Substitutions in a helical minibinder directed at caspase-10

A phenylalanine on one of the target's helices is the most distinctive residue of this site, since the starting binder rests against it from two directions. The target is caspase-10 isoform X2 from Amniota, possibly a single domain of it, and the binder has 93 residues. All structures and outcomes here are computed, and binding was never measured.

Target sequence: MSSRNQSWIFGPEDNGREKLRRRLLSIDSNLGDLEVQKLKFLCRDFVPHKKLEKASSALDIFDHLINEELLSEEDTFLLAELLYIMKQNSLLRHLGYTKEQVKGLLPTRKQVSPFRL

Starting binder: EEEEEDEEDKDVELVSSILDAMVNLLIAIEKALDSGSSGSGTDALLAAFKKVKAFLEDQIKDIENPYLARLLQRALDDLEAEIEREIERRRRR

The phenylalanine is target F41, approached by binder helices 1 and 3. Each candidate is made from, and compared with, the best design so far, called the template. Substitutions are always in the binder, and target residues are identified as such.

(1) In M22S+R70Y+E82F, M22 originally lies against target F41, R70 has no lasting partner, and E82 pairs with target R44. The resulting interface is predicted to be much less stable. The binder shifts, S22 still meets target F41, and F82 reaches target H49. A smaller side chain at 22 and the lost ion pair may both contribute.

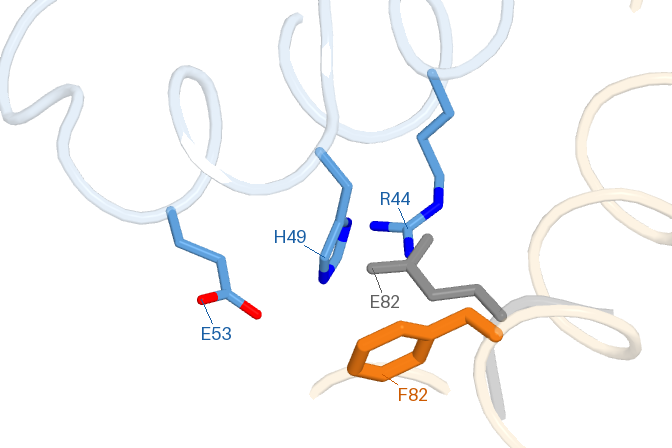
E82F near target R44, H49 and E53, with the old binder overlaid on the new pose (old side chain gray, new orange, target blue). Throughout, dashed lines are the polar contacts of just the one model drawn; the text counts only contacts that most of the models share.

(2) D9N+L68E+R85Y replaces D9, which hydrogen-bonds to target Y84 and pairs with target K103, along with L68 and R85, which graze target I85 and H49 respectively. My reading is a large loss in predicted affinity. N9 and Y85 find no partner, while E68 engages target Y84, I85 and K87 in a shifted pose. These new contacts apparently fail to replace those of helix 1.

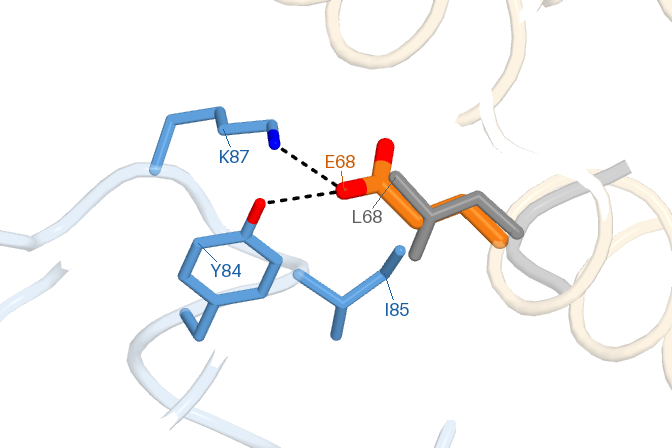
L68E near target Y84, I85 and K87, with the old binder overlaid on the new pose.

(3) V15D+V23I+N65H+Y67W alters V15 (against target I85), V23 (against target L34, Q37 and F41), the unengaged loop residue N65, and Y67 (against target F115). The computed consequence for complex formation is a loss. The binder moves, and H65 and W67 both reach target I85, but D15 leaves it. A carboxylate probably suits that nonpolar surface poorly.

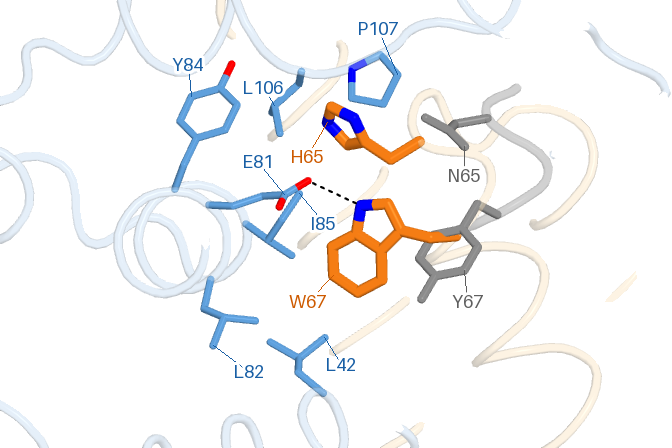
Y67W and N65H with target L42, E81, I85 and L106.

(4) D6E+D9T+Y67H+E82S changes D6, which brushes target K103, and D9, Y67 and E82, whose partners include target K103, F115 and R44 respectively. The modelled interface is less stable. H67 moves to target K110, and the salt bridges from positions 9 and 82 disappear, as does that from E8 to target K103. Weaker charge pairing is a plausible cause.

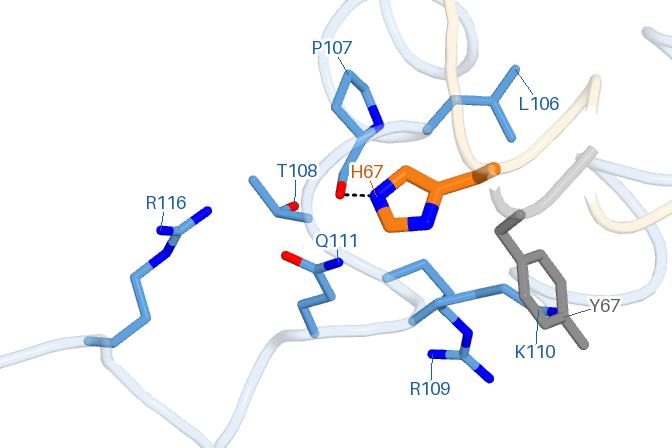
Y67H with target R109, K110 and neighbouring residues.

(5) In S16D+L19M+L68K+D78E, S16 starts against target K87, L19 against target K38, F41 and L42, L68 near target I85, and D78 paired with target R44. I read this candidate as a large loss in predicted affinity. No reliable binding arrangement emerges, so contacts cannot identify the cause.

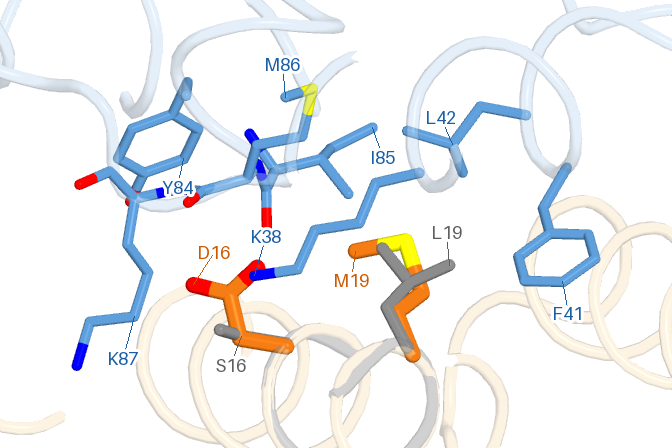
L19M and S16D overlaid on the template's pose, near target K38, F41, L42 and K87.

(6) E7Q+D9Y+N65M+L68K replaces D9, the partner of target Y84 and K103, together with E7, N65 and L68, which touch the target lightly or not at all. Complex formation is predicted to suffer. Y9 only skims target Y84 and K87, and E8 again loses its salt bridge. Every replacement of D9 so far has lost the pairing with target K103, suggesting that the acid matters.

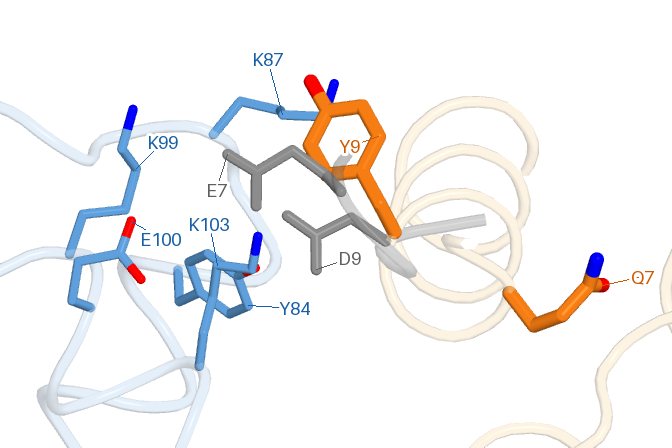
D9Y and E7Q near target Y84, K87 and K103.

(7) V12L+L26V+Y67H+A75G alters residues resting on target Y84 and I85 (V12), Q37 (L26), F115 (Y67) and F41 (A75). The interface is expected to be less stable. L12 keeps its partners and V26 turns to target F41, but H67 and G75 make only glancing contact, and V15 leaves target I85. Looser packing is the likely explanation.

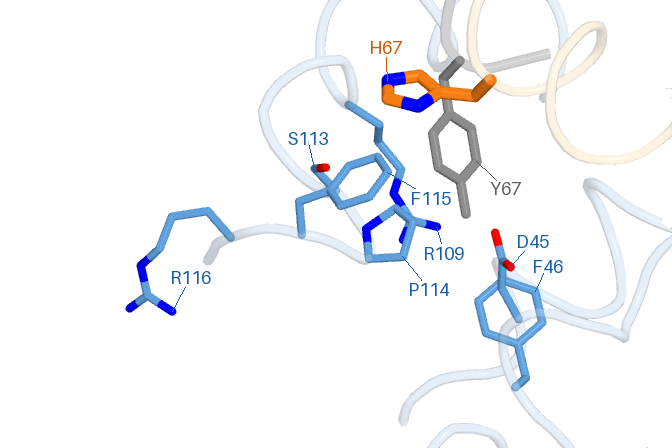
Y67H near target P114 and F115.

(8) A75V+D78I+L79W enlarges A75 and L79, both against target F41, and replaces D78, paired with target R44. I see no real difference in predicted affinity, and the template stays. W79 hydrogen-bonds to the backbone of target F41, V75 adds target F115, and I78 lies against target R44 and D45. Contacts lost by V12, L26 and L71 may offset these gains.

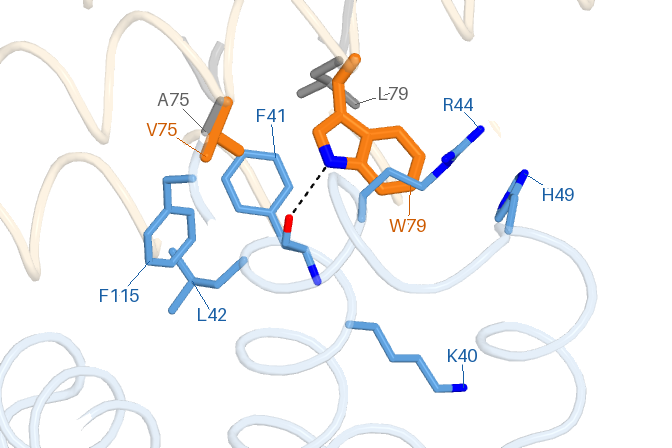
L79W and A75V near target F41, R44, H49 and F115, with the old binder overlaid on the new pose.

(9) E7Y+V12W+L68D changes V12, seated on target Y84 and I85, and the marginal E7 and L68, near target K103 and I85 respectively. The computed effect on complex formation is a large loss. In a shifted pose, W12 meets only target K87, and D68 takes over the salt bridge to that lysine from E13. As in candidate 2, an acid at 68 may draw the binder out of register.

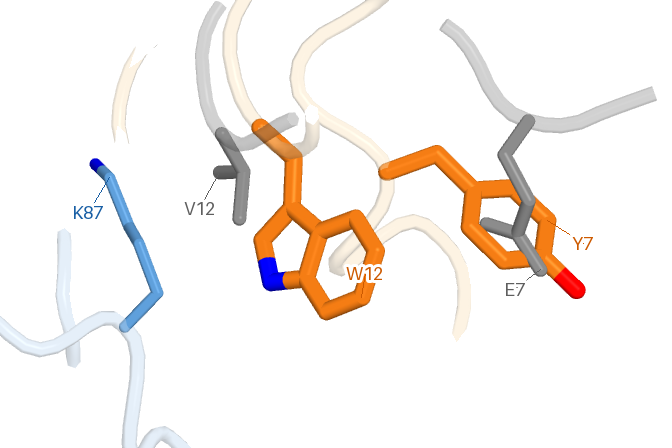
V12W and E7Y with target K87, the old binder overlaid on the new pose.

(10) In E8I+V52A+Y67R+R74S, E8 and R74 originally pair with target K103 and D45, Y67 rests on target F115, and V52 makes no lasting contact. The interface is predicted to be more stable, and this candidate becomes the template. R67 lies against target R116 and L117, S74 meets target R44, and L68 gains target P114, while I8 makes only light contact. With two salt bridges removed, the contacts do not readily explain the gain.

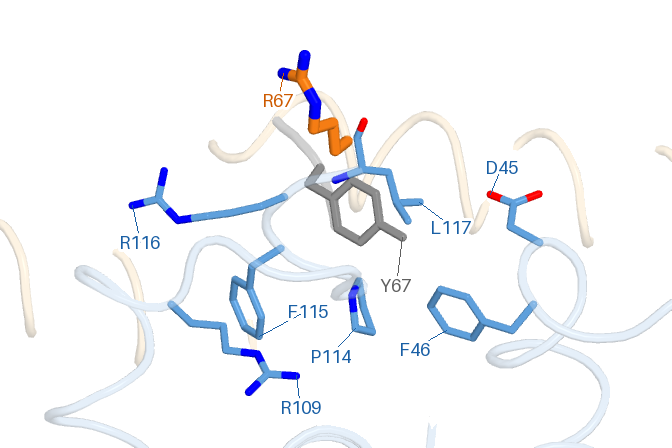
Y67R with target F115, R116 and L117.

(11) S16I+V23D+A75Q replaces S16, beside target K87, V23, against target L34, Q37, K38 and F41, and A75, also against target F41. My reading is a large fall in predicted affinity. The binder finds no dependable placement, perhaps because a charged and a polar side chain now face the target's phenylalanine.

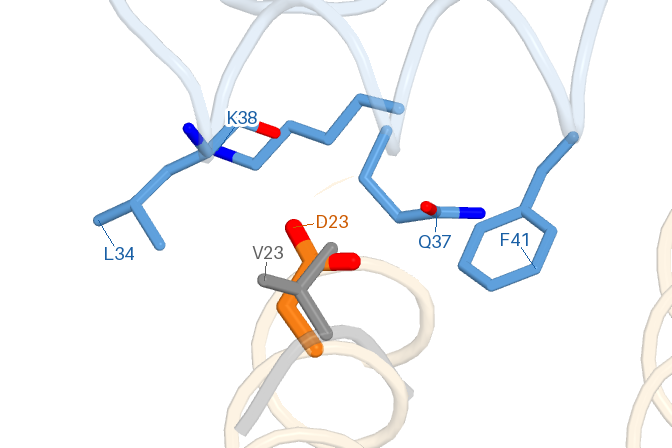
V23D overlaid on the template's pose, near target L34, Q37, K38 and F41.

(12) D58A+L71W+D78G alters the unengaged D58, L71, which touches target L42 and R44, and D78, paired with target R44. The predicted consequence for complex formation is a gain, and all three substitutions enter the template. W71 nestles among target L42, F46, L78, E81, L82 and I85, and hydrogen-bonds to the backbone of target L42. R67 now pairs with target E81, and S74 hydrogen-bonds to target R44 and D45. An indole suits such a largely nonpolar pocket, offering a broad surface and a hydrogen-bond donor, although no candidate isolates its contribution.

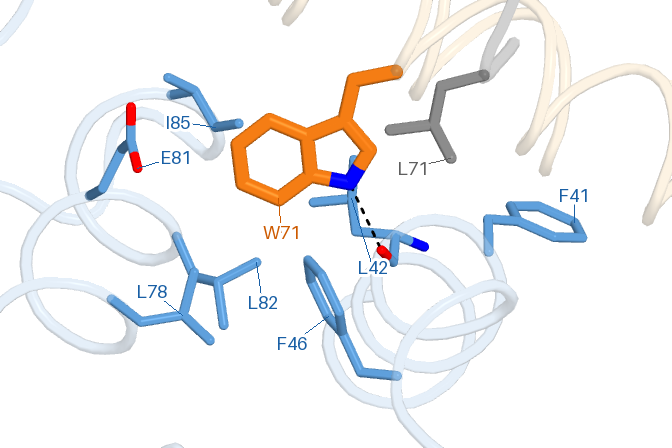
L71W among target L42, F46, L78, E81, L82 and I85.

(13) E4Q+N65G+L79I+R89M changes the unengaged E4, N65 at the edge of target L106, L79 against target F41, and R89, paired with target E53. The modelled interface is far less stable. I79 keeps its partner, but M89 has none. The lost salt bridge and a more flexible loop may contribute, though the contacts change little for so large an effect.

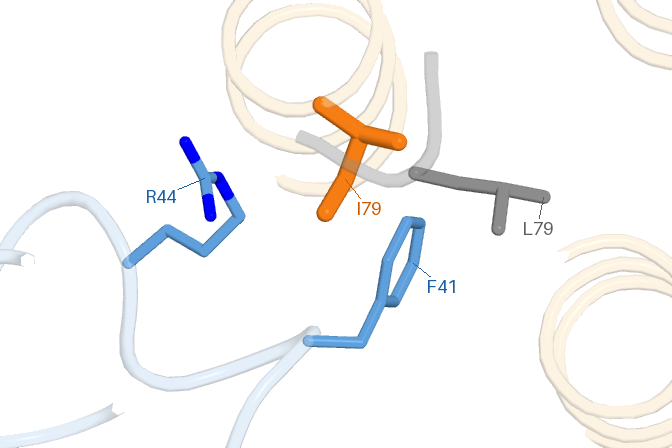
L79I near target F41 and R44.

(14) In L19W+N65M+W71I+R85Q, L19 begins against target K38 and L42, N65 near target L106, W71 in its pocket, and R85 hydrogen-bonded to target H49. I take this to be a large loss in predicted affinity. No trustworthy complex is obtained. Isoleucine may underfill the pocket, and tryptophan may crowd position 19.

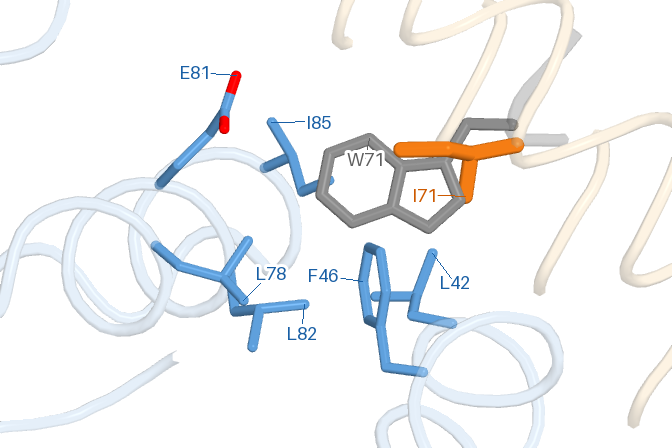
W71I overlaid on the template's pose, among target L42, F46, L78, E81, L82 and I85.

(15) L19R+L26I+R67M replaces L19, on target K38 and L42, L26, on target Q37, and R67, paired with target E81. The expected effect on complex formation is a large loss. The binder's position is again unresolved. Arginine would bring positive charge beside target K38, but methionine and tryptophan at 19 accompany the same result, so leucine's shape may be what counts.

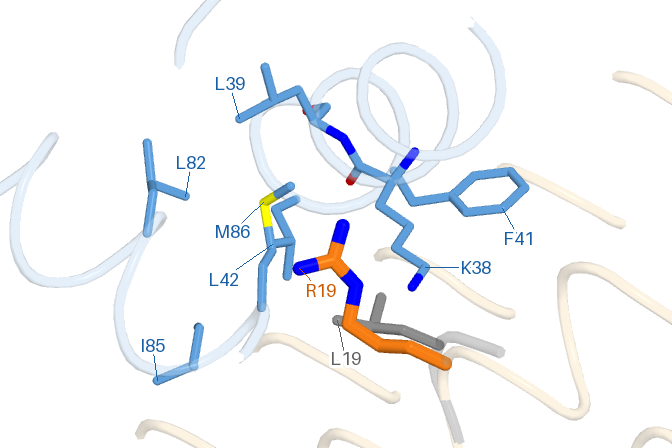
L19R overlaid on the template's pose, near target K38, F41 and L42.

(16) R67V+L68I+S74D+G78I alters R67, paired with target E81, L68, against target L106, S74, hydrogen-bonded to target R44 and D45, and G78, which grazes target R44. The interface is predicted to be much less stable. I78 gains packing, but V67 is disengaged, I68 loosens, and D74 sits close to target D45. Repulsion between these acids probably compounds the loss of polar contacts.

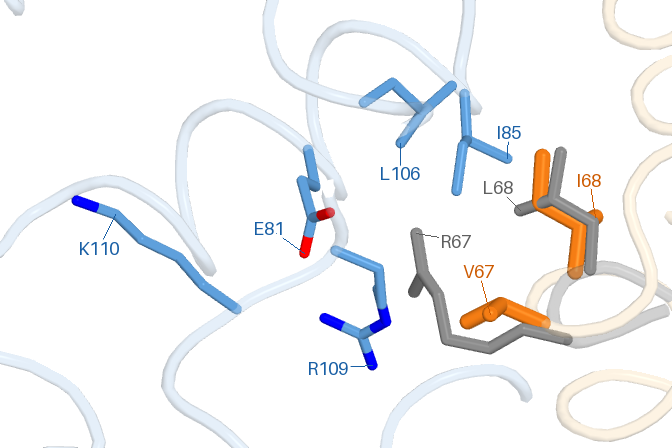
R67V and L68I near target E81, L106 and R109.

(17) V23G+L26E+E82Y+R85M changes V23, against target Q37, K38 and F41, L26, against target Q37, and E82 and R85, which respectively brush and hydrogen-bond to target H49. My reading is a steep decline in predicted affinity. E26 pairs with target R44, but G23 retains little contact, and Y82 and M85 have no partner. The new ion pair seemingly cannot make up for the lost packing and hydrogen bond.

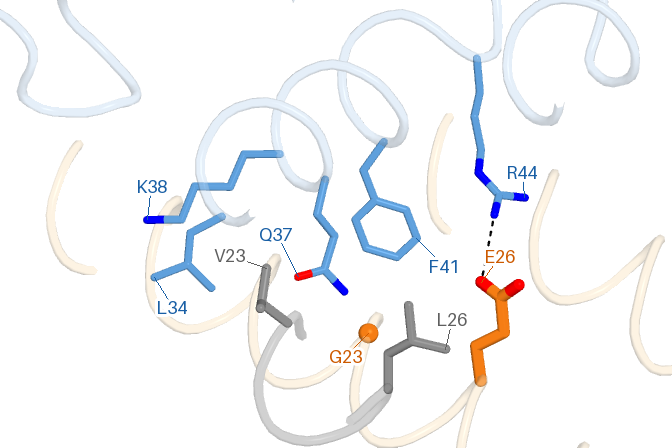
V23G and L26E near target Q37, K38, F41 and R44.

(18) In V12K+D20E+S74Q, V12 originally rests on target Y84, D20 pairs with target K38, and S74 hydrogen-bonds to target R44 and D45. The computed consequence for complex formation is a large loss. No credible arrangement is found, leaving the cause uncertain, although K12 would place positive charge near target K87 and K103.

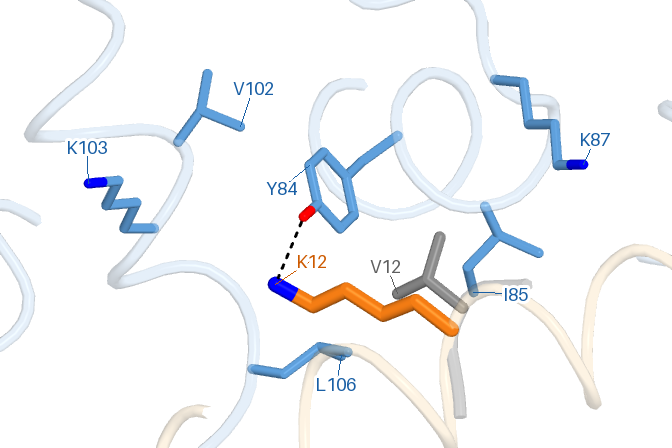
V12K overlaid on the template's pose, near target Y84, I85, K87 and K103.

The best design overall is candidate 12, carrying E8I+V52A+D58A+Y67R+L71W+R74S+D78G. It is predicted to bind far better than the starting design, and its interface is modelled with confidence.

Final binder: EEEEEDEIDKDVELVSSILDAMVNLLIAIEKALDSGSSGSGTDALLAAFKKAKAFLEAQIKDIENPRLARWLQSALDGLEAEIEREIERRRRR

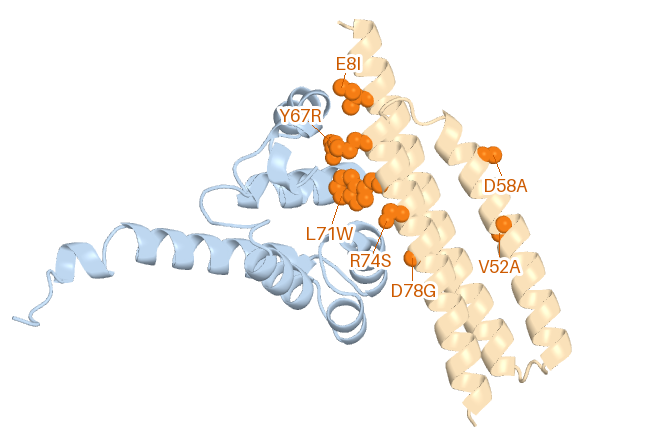
The final complex, with the target pale blue, the binder pale orange, and side chains that differ from the start as orange spheres.

Since substitutions always come in groups, preferences at single positions remain inferences. The predictions favor a nonpolar core, with binder M22, V23, A75 and L79 around target F41, leucine at 19 against target K38 and L42, and tryptophan at 71 in the pocket lined by target L42, F46, L78, L82 and I85. Compact hydrophobic residues at 12 and 15 cover target Y84 and I85, and leucine at 68 meets target L106.

At the rim, the predictions favor complementary charges: binder D9, E13 and D20 face target K103, K87 and K38, while binder R67 and R89 face target E81 and E53. Binder R85 hydrogen-bonds to target H49, and a small hydroxyl side chain at 74 suits target R44 and D45. The starting salt bridges from binder positions 8, 74 and 78 appear dispensable. The predictions argue against replacing L19 or D9, putting charge at 12, 15, 23 or 68, placing an acid at 74, and reducing 23 to glycine or 71 to isoleucine.